# Designing a minibinder for a type I restriction modification specificity protein

The target is a type I restriction modification DNA specificity domain-containing protein from Bacillota.

Target sequence: MINIENDWEQRKLGELGTVQTCKRIFKDQTSEKGDIPFFKNGTIGLKPDSYISREMYEEFRRLYPYPEVGDTLISVVGSIGRTAEYTGKDEYFQDSNVVWLKTDGSINKKFLKISYQVIKWLIEGSTVKHLYNDNILRSEIVMPVSQIEQAKIAEFFEELDHLITLHQRQHKLHLNMHL

Starting binder: MSEEEKKLKKEFKKLIDKFVKRFLKKNGINRKSEKVLKKMLLKRLSDFDIKSALSIFKKKYKQLLRKQ

Backbone model:
Amino acid sequence: MINIENDWEQRKLGELGTVQTCKRIFKDQTSEKGDIPFFKNGTIGLKPDSYISREMYEEFRRLYPYPEVGDTLISVVGSIGRTAEYTGKDEYFQDSNVVWLKTDGSINKKFLKISYQVIKWLIEGSTVKHLYNDNILRSEIVMPVSQIEQAKIAEFFEELDHLITLHQRQHKLHLNMHL
Amino acid sequence: MSEEEKKLKKEFKKLIDKFVKRFLKKNGINRKSEKVLKKMLLKRLSDFDIKSALSIFKKKYKQLLRKQ
């Protein structure tokens, strides 16, 4: 009988992929308004405060590393470990300070997103804390070997997220209607 | 933390324990997943108001299980 307990494993992120970041954007290539939101470590998942041209966005995403739908963007300085999912929108990201793991396909991307929420990041530095690429790759998660199990767990969390979001929107709407 | 919030947290933790056990059983997922899944669930809900999260989870308990 195969030991079912061997169906879960502790893995370093470096066993699952490599850290990627976008091509560097210089300040004079940005604007306060424009076509393509440019997200930094402080603005991923929030409202953008900077933009780049569509021409630059289309050129850079074609020529350089760029996230795939379902990849999780990670802030590595400031609010270290804050994440946002890339959902396929036309948007761009700060180099070095915003990263993602380019996986080898051995882990379900949605499960990985959830795992980031509970990971204990290996953070270095005493005065200014930073999540360096080597620290990311040495950080560990616990995962089922079965991608079917990973997918079932991820589907539950997606449904939970949707239900919480709908409830909060409905609660906020009812409060406003009674004011 | 108020006594009411302590009680709500304790109630929520019990509900999560019960849910995770049933979820793993219904989906044929390895029981080793119990501790990790509970940790993930509690962490995910910690970003929300505990009263709202508990209310949603209690009311939607069966719906959350149906997706398997």
């Amino acid at each position: 009988m195969i030991n079912i307990e061997n169906d879960w494993e502790q893995r370093k992120l470096g066993e699952l992929g490599t850290v990627q970041t976008c091509k560097r954007i210089f300040k004079d290539q940005t604007s306060e308004k424009g076509d393509i939101p440019f997200f930094k470590n402080g603005t991923i998942g929030l409202k953008p405060d900077s933009y780049i041209s569509r021409e630059m966005y289309e050129e850079f995403r074609r020529l350089y590393p760029y996230p795939e739908v379902g990849d999780t963007l990670i802030s590595v300085v400031g609010s270290i470990g804050r994440t946002a999912e890339y959902t396929g929108k036309d948007e761009y990201f700060q180099d070095s300070n915003v990263v993602w793991l380019k996986t080898d396909g051995s882990i379900n991307k949605k499960f990985l997103k959830i795992s980031y929420q509970v990971i204990k990041w290996l953070i270095e530095g005493s005065t200014v804390k930073h999540l360096y690429n080597d620290n990311i790759l040495r950080s560990e998660i616990v995962m089922p070997v079965s991608q079917i199990e990973q997918a079932k767990i991820a589907e539950f969390f997606e449904e939970l997220d949707h239900l919480i979001t709908l409830h909060q929107r409905q609660h906020k709407l009812h409060l406003n209607m009674h004011l | 933390m108020s006594e009411e919030e302590k009680k709500l947290k304790k109630e929520f933790k019990k509900l999560i324990d019960k849910f995770v056990k049933r979820f793993l059983k219904k989906n044929g997922i390895n029981r080793k997943s119990e501790k990790v899944l509970k940790k993930m669930l509690l962490k995910r809900l910690s970003d929300f108001d505990i009263k709202s999260a508990l209310s949603i989870f209690k009311k939607k308990y069966k719906q959350l299980l149906r997706k398997q």

All structures and binding outcomes here are computed predictions, not measurements.

## Design 1

Problem: The starting binder is the first reference. What does L64I, in its third helix, do?

Solution: Predicted affinity is about the same, so the reference stays. Neither leucine nor isoleucine makes steady contact with the target here.

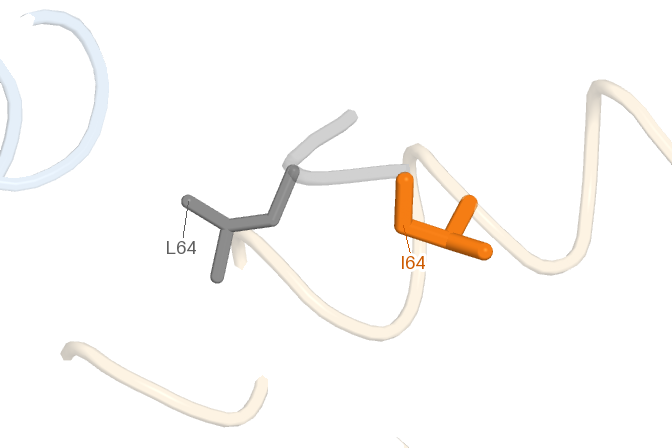
L64I, with no target residue near enough to draw; close-ups show old side chains in gray, new ones in orange and target residues in blue. Here and below, any dashes link polar atoms that lie close in one sampled model; a bond that most other predictions lack is treated as absent in the text.

## Design 2

Problem: What happens when N27L in the binder's first helix is combined with R44L in its second?

Solution: Predicted affinity decreases sharply, and both substitutions are dropped. In the reference, N27 rests against target K152 and forms a backbone hydrogen bond with it, while R44 contacts target F157 and forms a salt bridge with D161. Leucine cannot keep that bridge, but the variant cannot be placed reliably on the target, and this design does not separate the two substitutions.

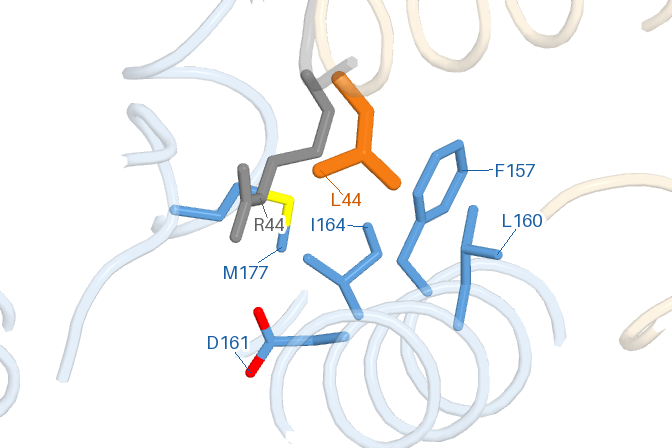
R44L with target F157, L160, D161, I164 and M177.

## Design 3

Problem: How does the binder fare with I29Y in its first loop and Q63A in helix 3?

Solution: The pair decreases predicted affinity and is not kept. Y29 hydrogen-bonds to target E149, which I29 lay against, and reaches target N6. A63 gives up glancing contacts with target E159 and L163. The binder shifts, gaining contacts with target W8 while its F23 leaves target F156 and its N27 leaves K152. These losses may outweigh the gains, though neither substitution can be singled out.

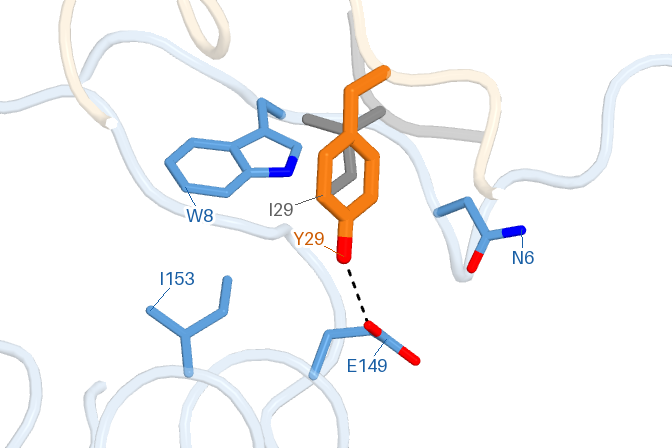
I29Y with target N6, W8, E149 and I153.

## Design 4

Problem: What is the effect of F19Y in binder helix 1?

Solution: Predicted affinity increases, making this the new reference. Tyrosine keeps the aromatic contact with target F156, and binder I29 now also meets target K152. The added hydroxyl has no evident partner, so the benefit may come from a subtle adjustment of fit.

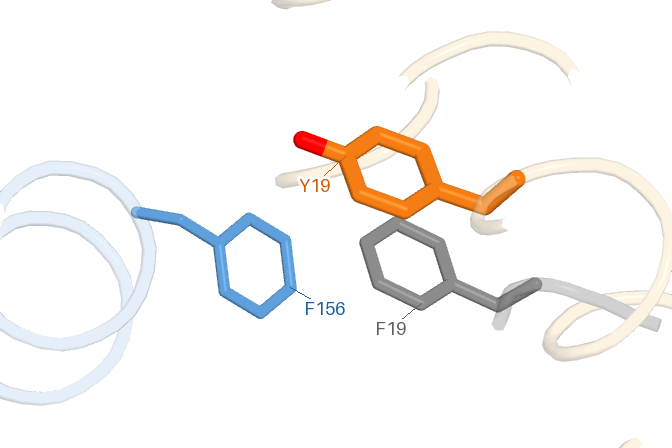
F19Y with target F156.

## Design 5

Problem: What follows from K32Q in the binder's first loop?

Solution: There is little change in predicted affinity, and K32 stays. Either side chain only grazes target D7, suggesting that the positive charge contributes little in this reference.

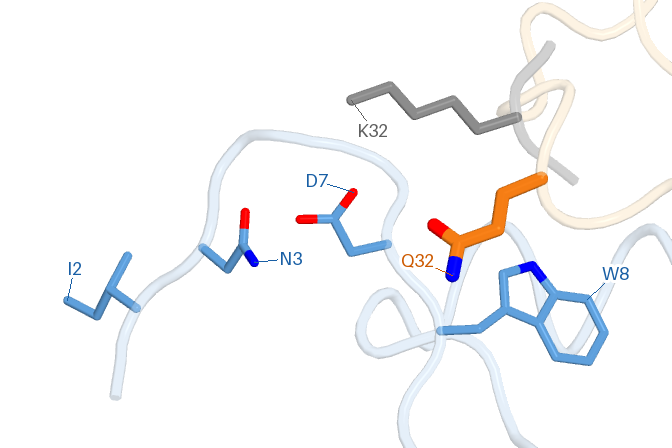
K32Q with target I2, N3, D7 and W8.

## Design 6

Problem: What does N30G do in the same loop?

Solution: Predicted affinity holds roughly steady, and the reference stands. Glycine loses the backbone hydrogen bond that N30 makes with target E149, and binder I29 parts from target K152. Neither contact appears essential.

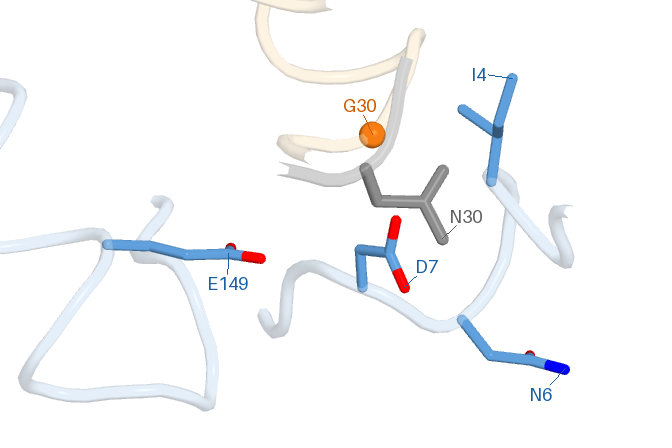
N30G with target I4, N6, D7 and E149.

## Design 7

Problem: How does D49S, in the loop between binder helices 2 and 3, compare?

Solution: It leaves predicted affinity essentially unchanged and is not adopted. Neither residue engages the target consistently, which probably explains why the charge is dispensable.

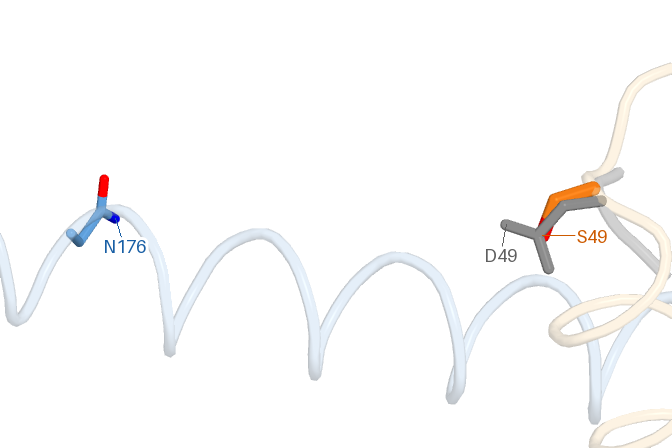
D49S with target N176.

## Design 8

Problem: What happens with F23L in binder helix 1?

Solution: Predicted affinity decreases, so F23 stays. Its ring lies against target I153 and F156, whereas leucine finds no lasting contact. The binder moves: its K32 gains target Q10 and V142, but its N27 loses the hydrogen bond to target K152, and its I29 leaves E149 and K152. The larger ring seems to help seat the binder on this target helix.

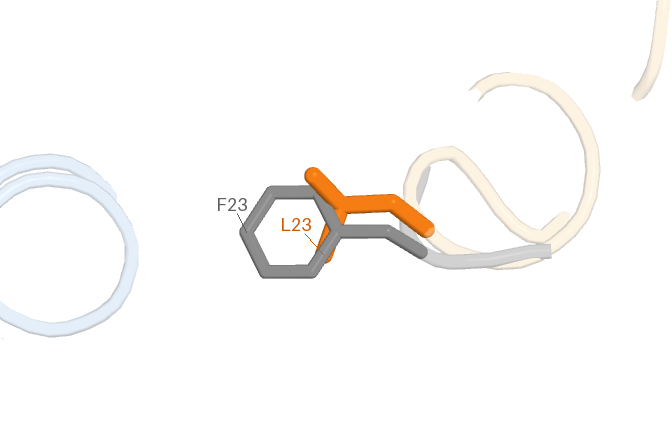
F23L, with the old binder overlaid on the new pose and no target residue near enough to draw.

## Design 9

Problem: What comes of L45F in binder helix 2?

Solution: Predicted affinity barely moves, and L45 is retained. Leucine touches target I164, and phenylalanine reaches L160 as well. The added hydrophobic contact brings no clear benefit.

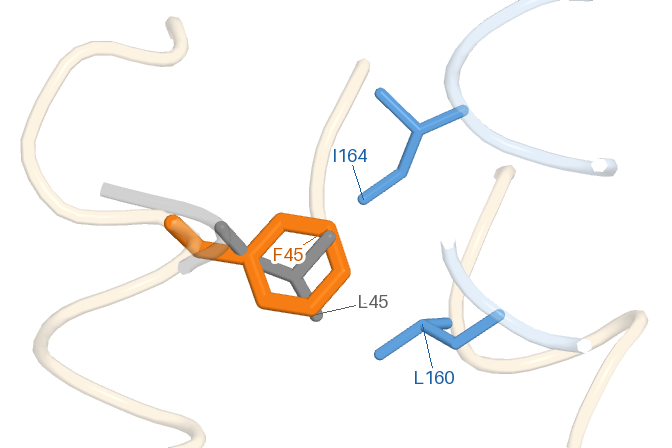
L45F with target L160 and I164.

## Design 10

Problem: How does the binder respond to S33G in its first loop?

Solution: The substitution increases predicted affinity and joins F19Y in the reference. Serine rests against target W8 and hydrogen-bonds to it, while glycine only brushes it. However, binder I29 now contacts W8, and binder N30 switches its backbone hydrogen bond from target E149 to W8. Glycine's backbone freedom may let the loop settle better around the tryptophan.

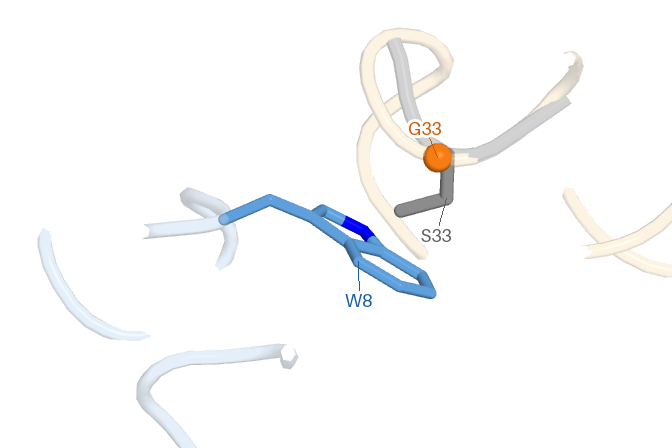
S33G with target W8.

## Design 11

Problem: What do I29K and F48Y, in the loops flanking binder helix 2, do together?

Solution: A large decrease in predicted affinity results, and neither is kept. I29 nestles against target W8, E149 and I153, but lysine holds none of them. Y48 keeps the contacts of F48 with target I164 and Q168. Elsewhere, binder F23 loses target F156 and binder N27 loses K152. Placing a charge at a largely hydrophobic spot is the likelier cause, although I29K is not tested alone.

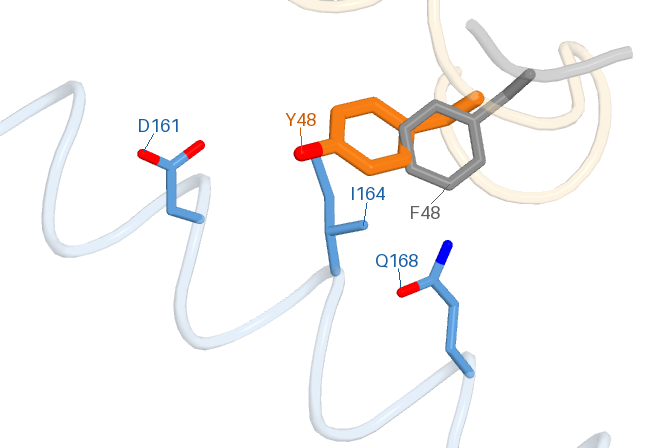
F48Y with target D161, I164 and Q168.

## Design 12

Problem: What is the result of L41N in binder helix 2?

Solution: Predicted affinity decreases steeply, leaving the reference as it is. Leucine sits against target F156 and F157, whereas asparagine only skims F157 and L160. The binder shifts, and its N27 separates from target K152. A polar amide is probably a poor match for this aromatic patch.

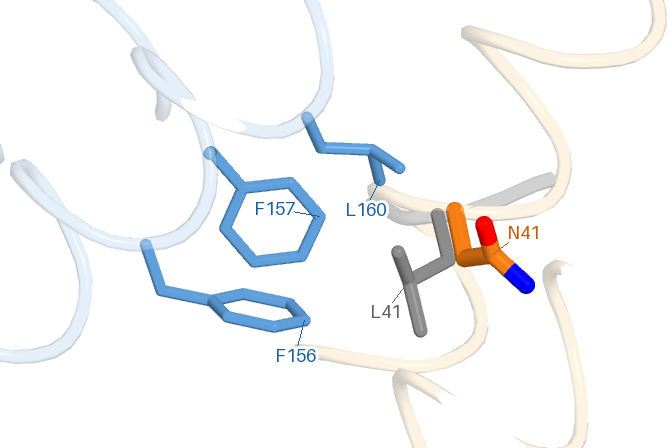
L41N with target F156, F157 and L160.

## Design 13

Problem: What happens when binder helix 2 carries both L41I and R44T?

Solution: Predicted affinity increases, and both enter the reference. Isoleucine preserves the hydrophobic contacts with target F156 and F157. Threonine keeps target L160 but gives up arginine's contacts with F157 and I164 and its salt bridge with D161. Binder I56 gains target L163. The bridge is evidently dispensable in this combination, but the contacts do not clearly explain the gain, and neither substitution can be credited alone.

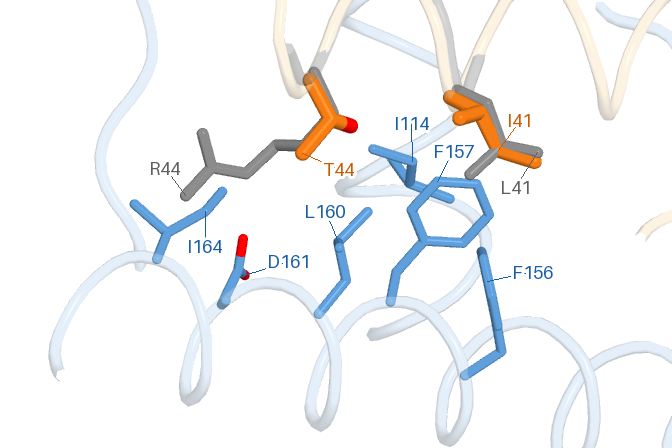
L41I and R44T with target I114, F156, F157, L160, D161 and I164.

## Design 14

Problem: What does N27L in binder helix 1 do on its own?

Solution: It decreases predicted affinity, so N27 remains. Both residues lie against target K152, leaving the drop unexplained by contacts. A polar side chain may better suit the end of this helix, next to a lysine. N27L may therefore have contributed to the loss in design 2.

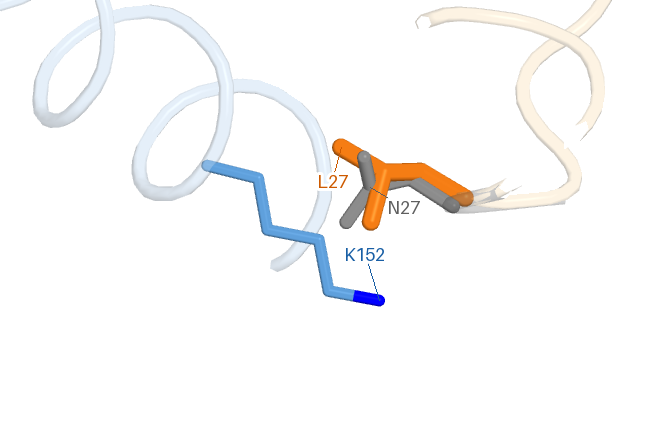
N27L with target K152.

## Design 15

Problem: How does S2T, near the binder's N-terminus, fare?

Solution: Predicted affinity stays about level, and the substitution is set aside. Both small hydroxyl-bearing residues lack a stable target contact.

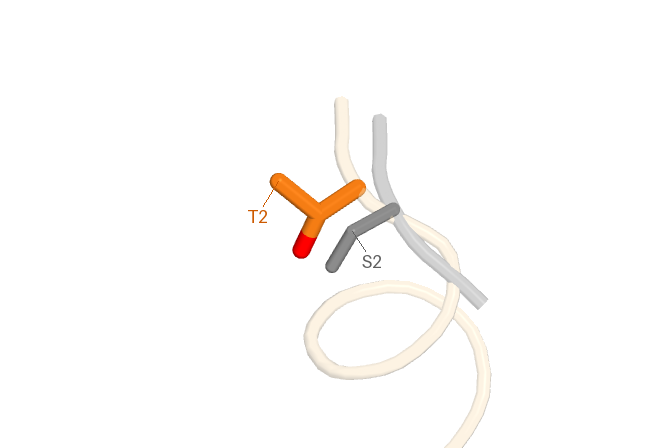
S2T, with no target residue near enough to draw.

## Design 16

Problem: What is the effect of M40L in binder helix 2?

Solution: Predicted affinity decreases, and M40 is kept. Methionine reaches target F111, I114, S115, V118 and F157, while leucine loses F111 and S115. The longer, flexible, unbranched side chain probably fits this mostly hydrophobic site more fully.

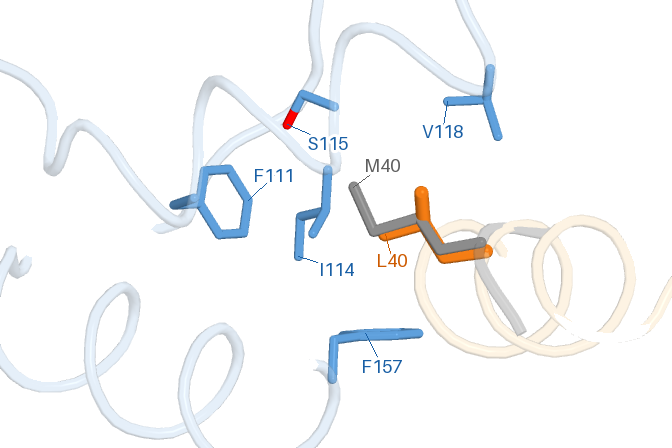
M40L with target F111, I114, S115, V118 and F157.

## The final binder

Design 13 is the best overall, carrying F19Y, S33G, L41I and R44T. Its predicted affinity is far higher than the starting binder's, and its interface is modelled with confidence.

Final sequence: MSEEEKKLKKEFKKLIDKYVKRFLKKNGINRKGEKVLKKMILKTLSDFDIKSALSIFKKKYKQLLRKQ

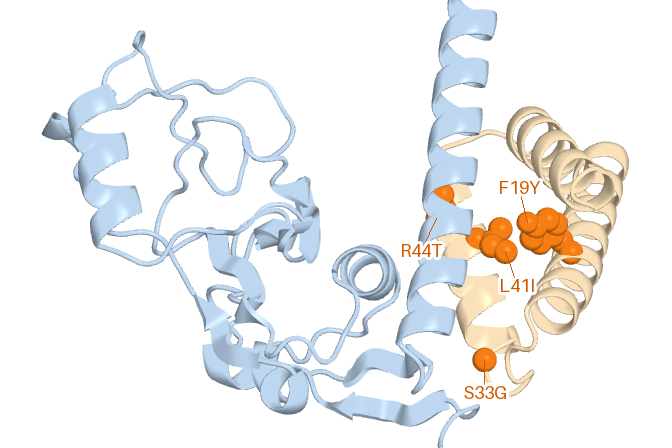
The final complex, with the target in pale blue, the binder in pale orange and side chains that differ from the start as orange spheres.

## What this target wants from a binder

The predictions favor hydrophobic cover for target I153, F156 and F157. On the binder, that means aromatic Y19 and F23 and an aliphatic residue at 41, with I41 alongside T44 the best pairing tried. Binder M40 extends this core toward target F111 and S115.

Around target W8, they favor a binder loop with hydrophobic I29 and flexible G33, with polar N27 nearby against target K152. At the other end, binder L45, F48 and I56 cover target I164, and binder K60 and K67 form salt bridges with target E159, although the value of those bridges is untested. The single substitutions tried at binder positions 2, 30, 32, 45, 49 and 64 make little difference.

The predictions disfavor leucine at binder positions 23, 27 and 40, and especially polar asparagine at 41. Lysine or tyrosine at 29 and leucine at 44 also look risky, though that evidence comes only from paired substitutions.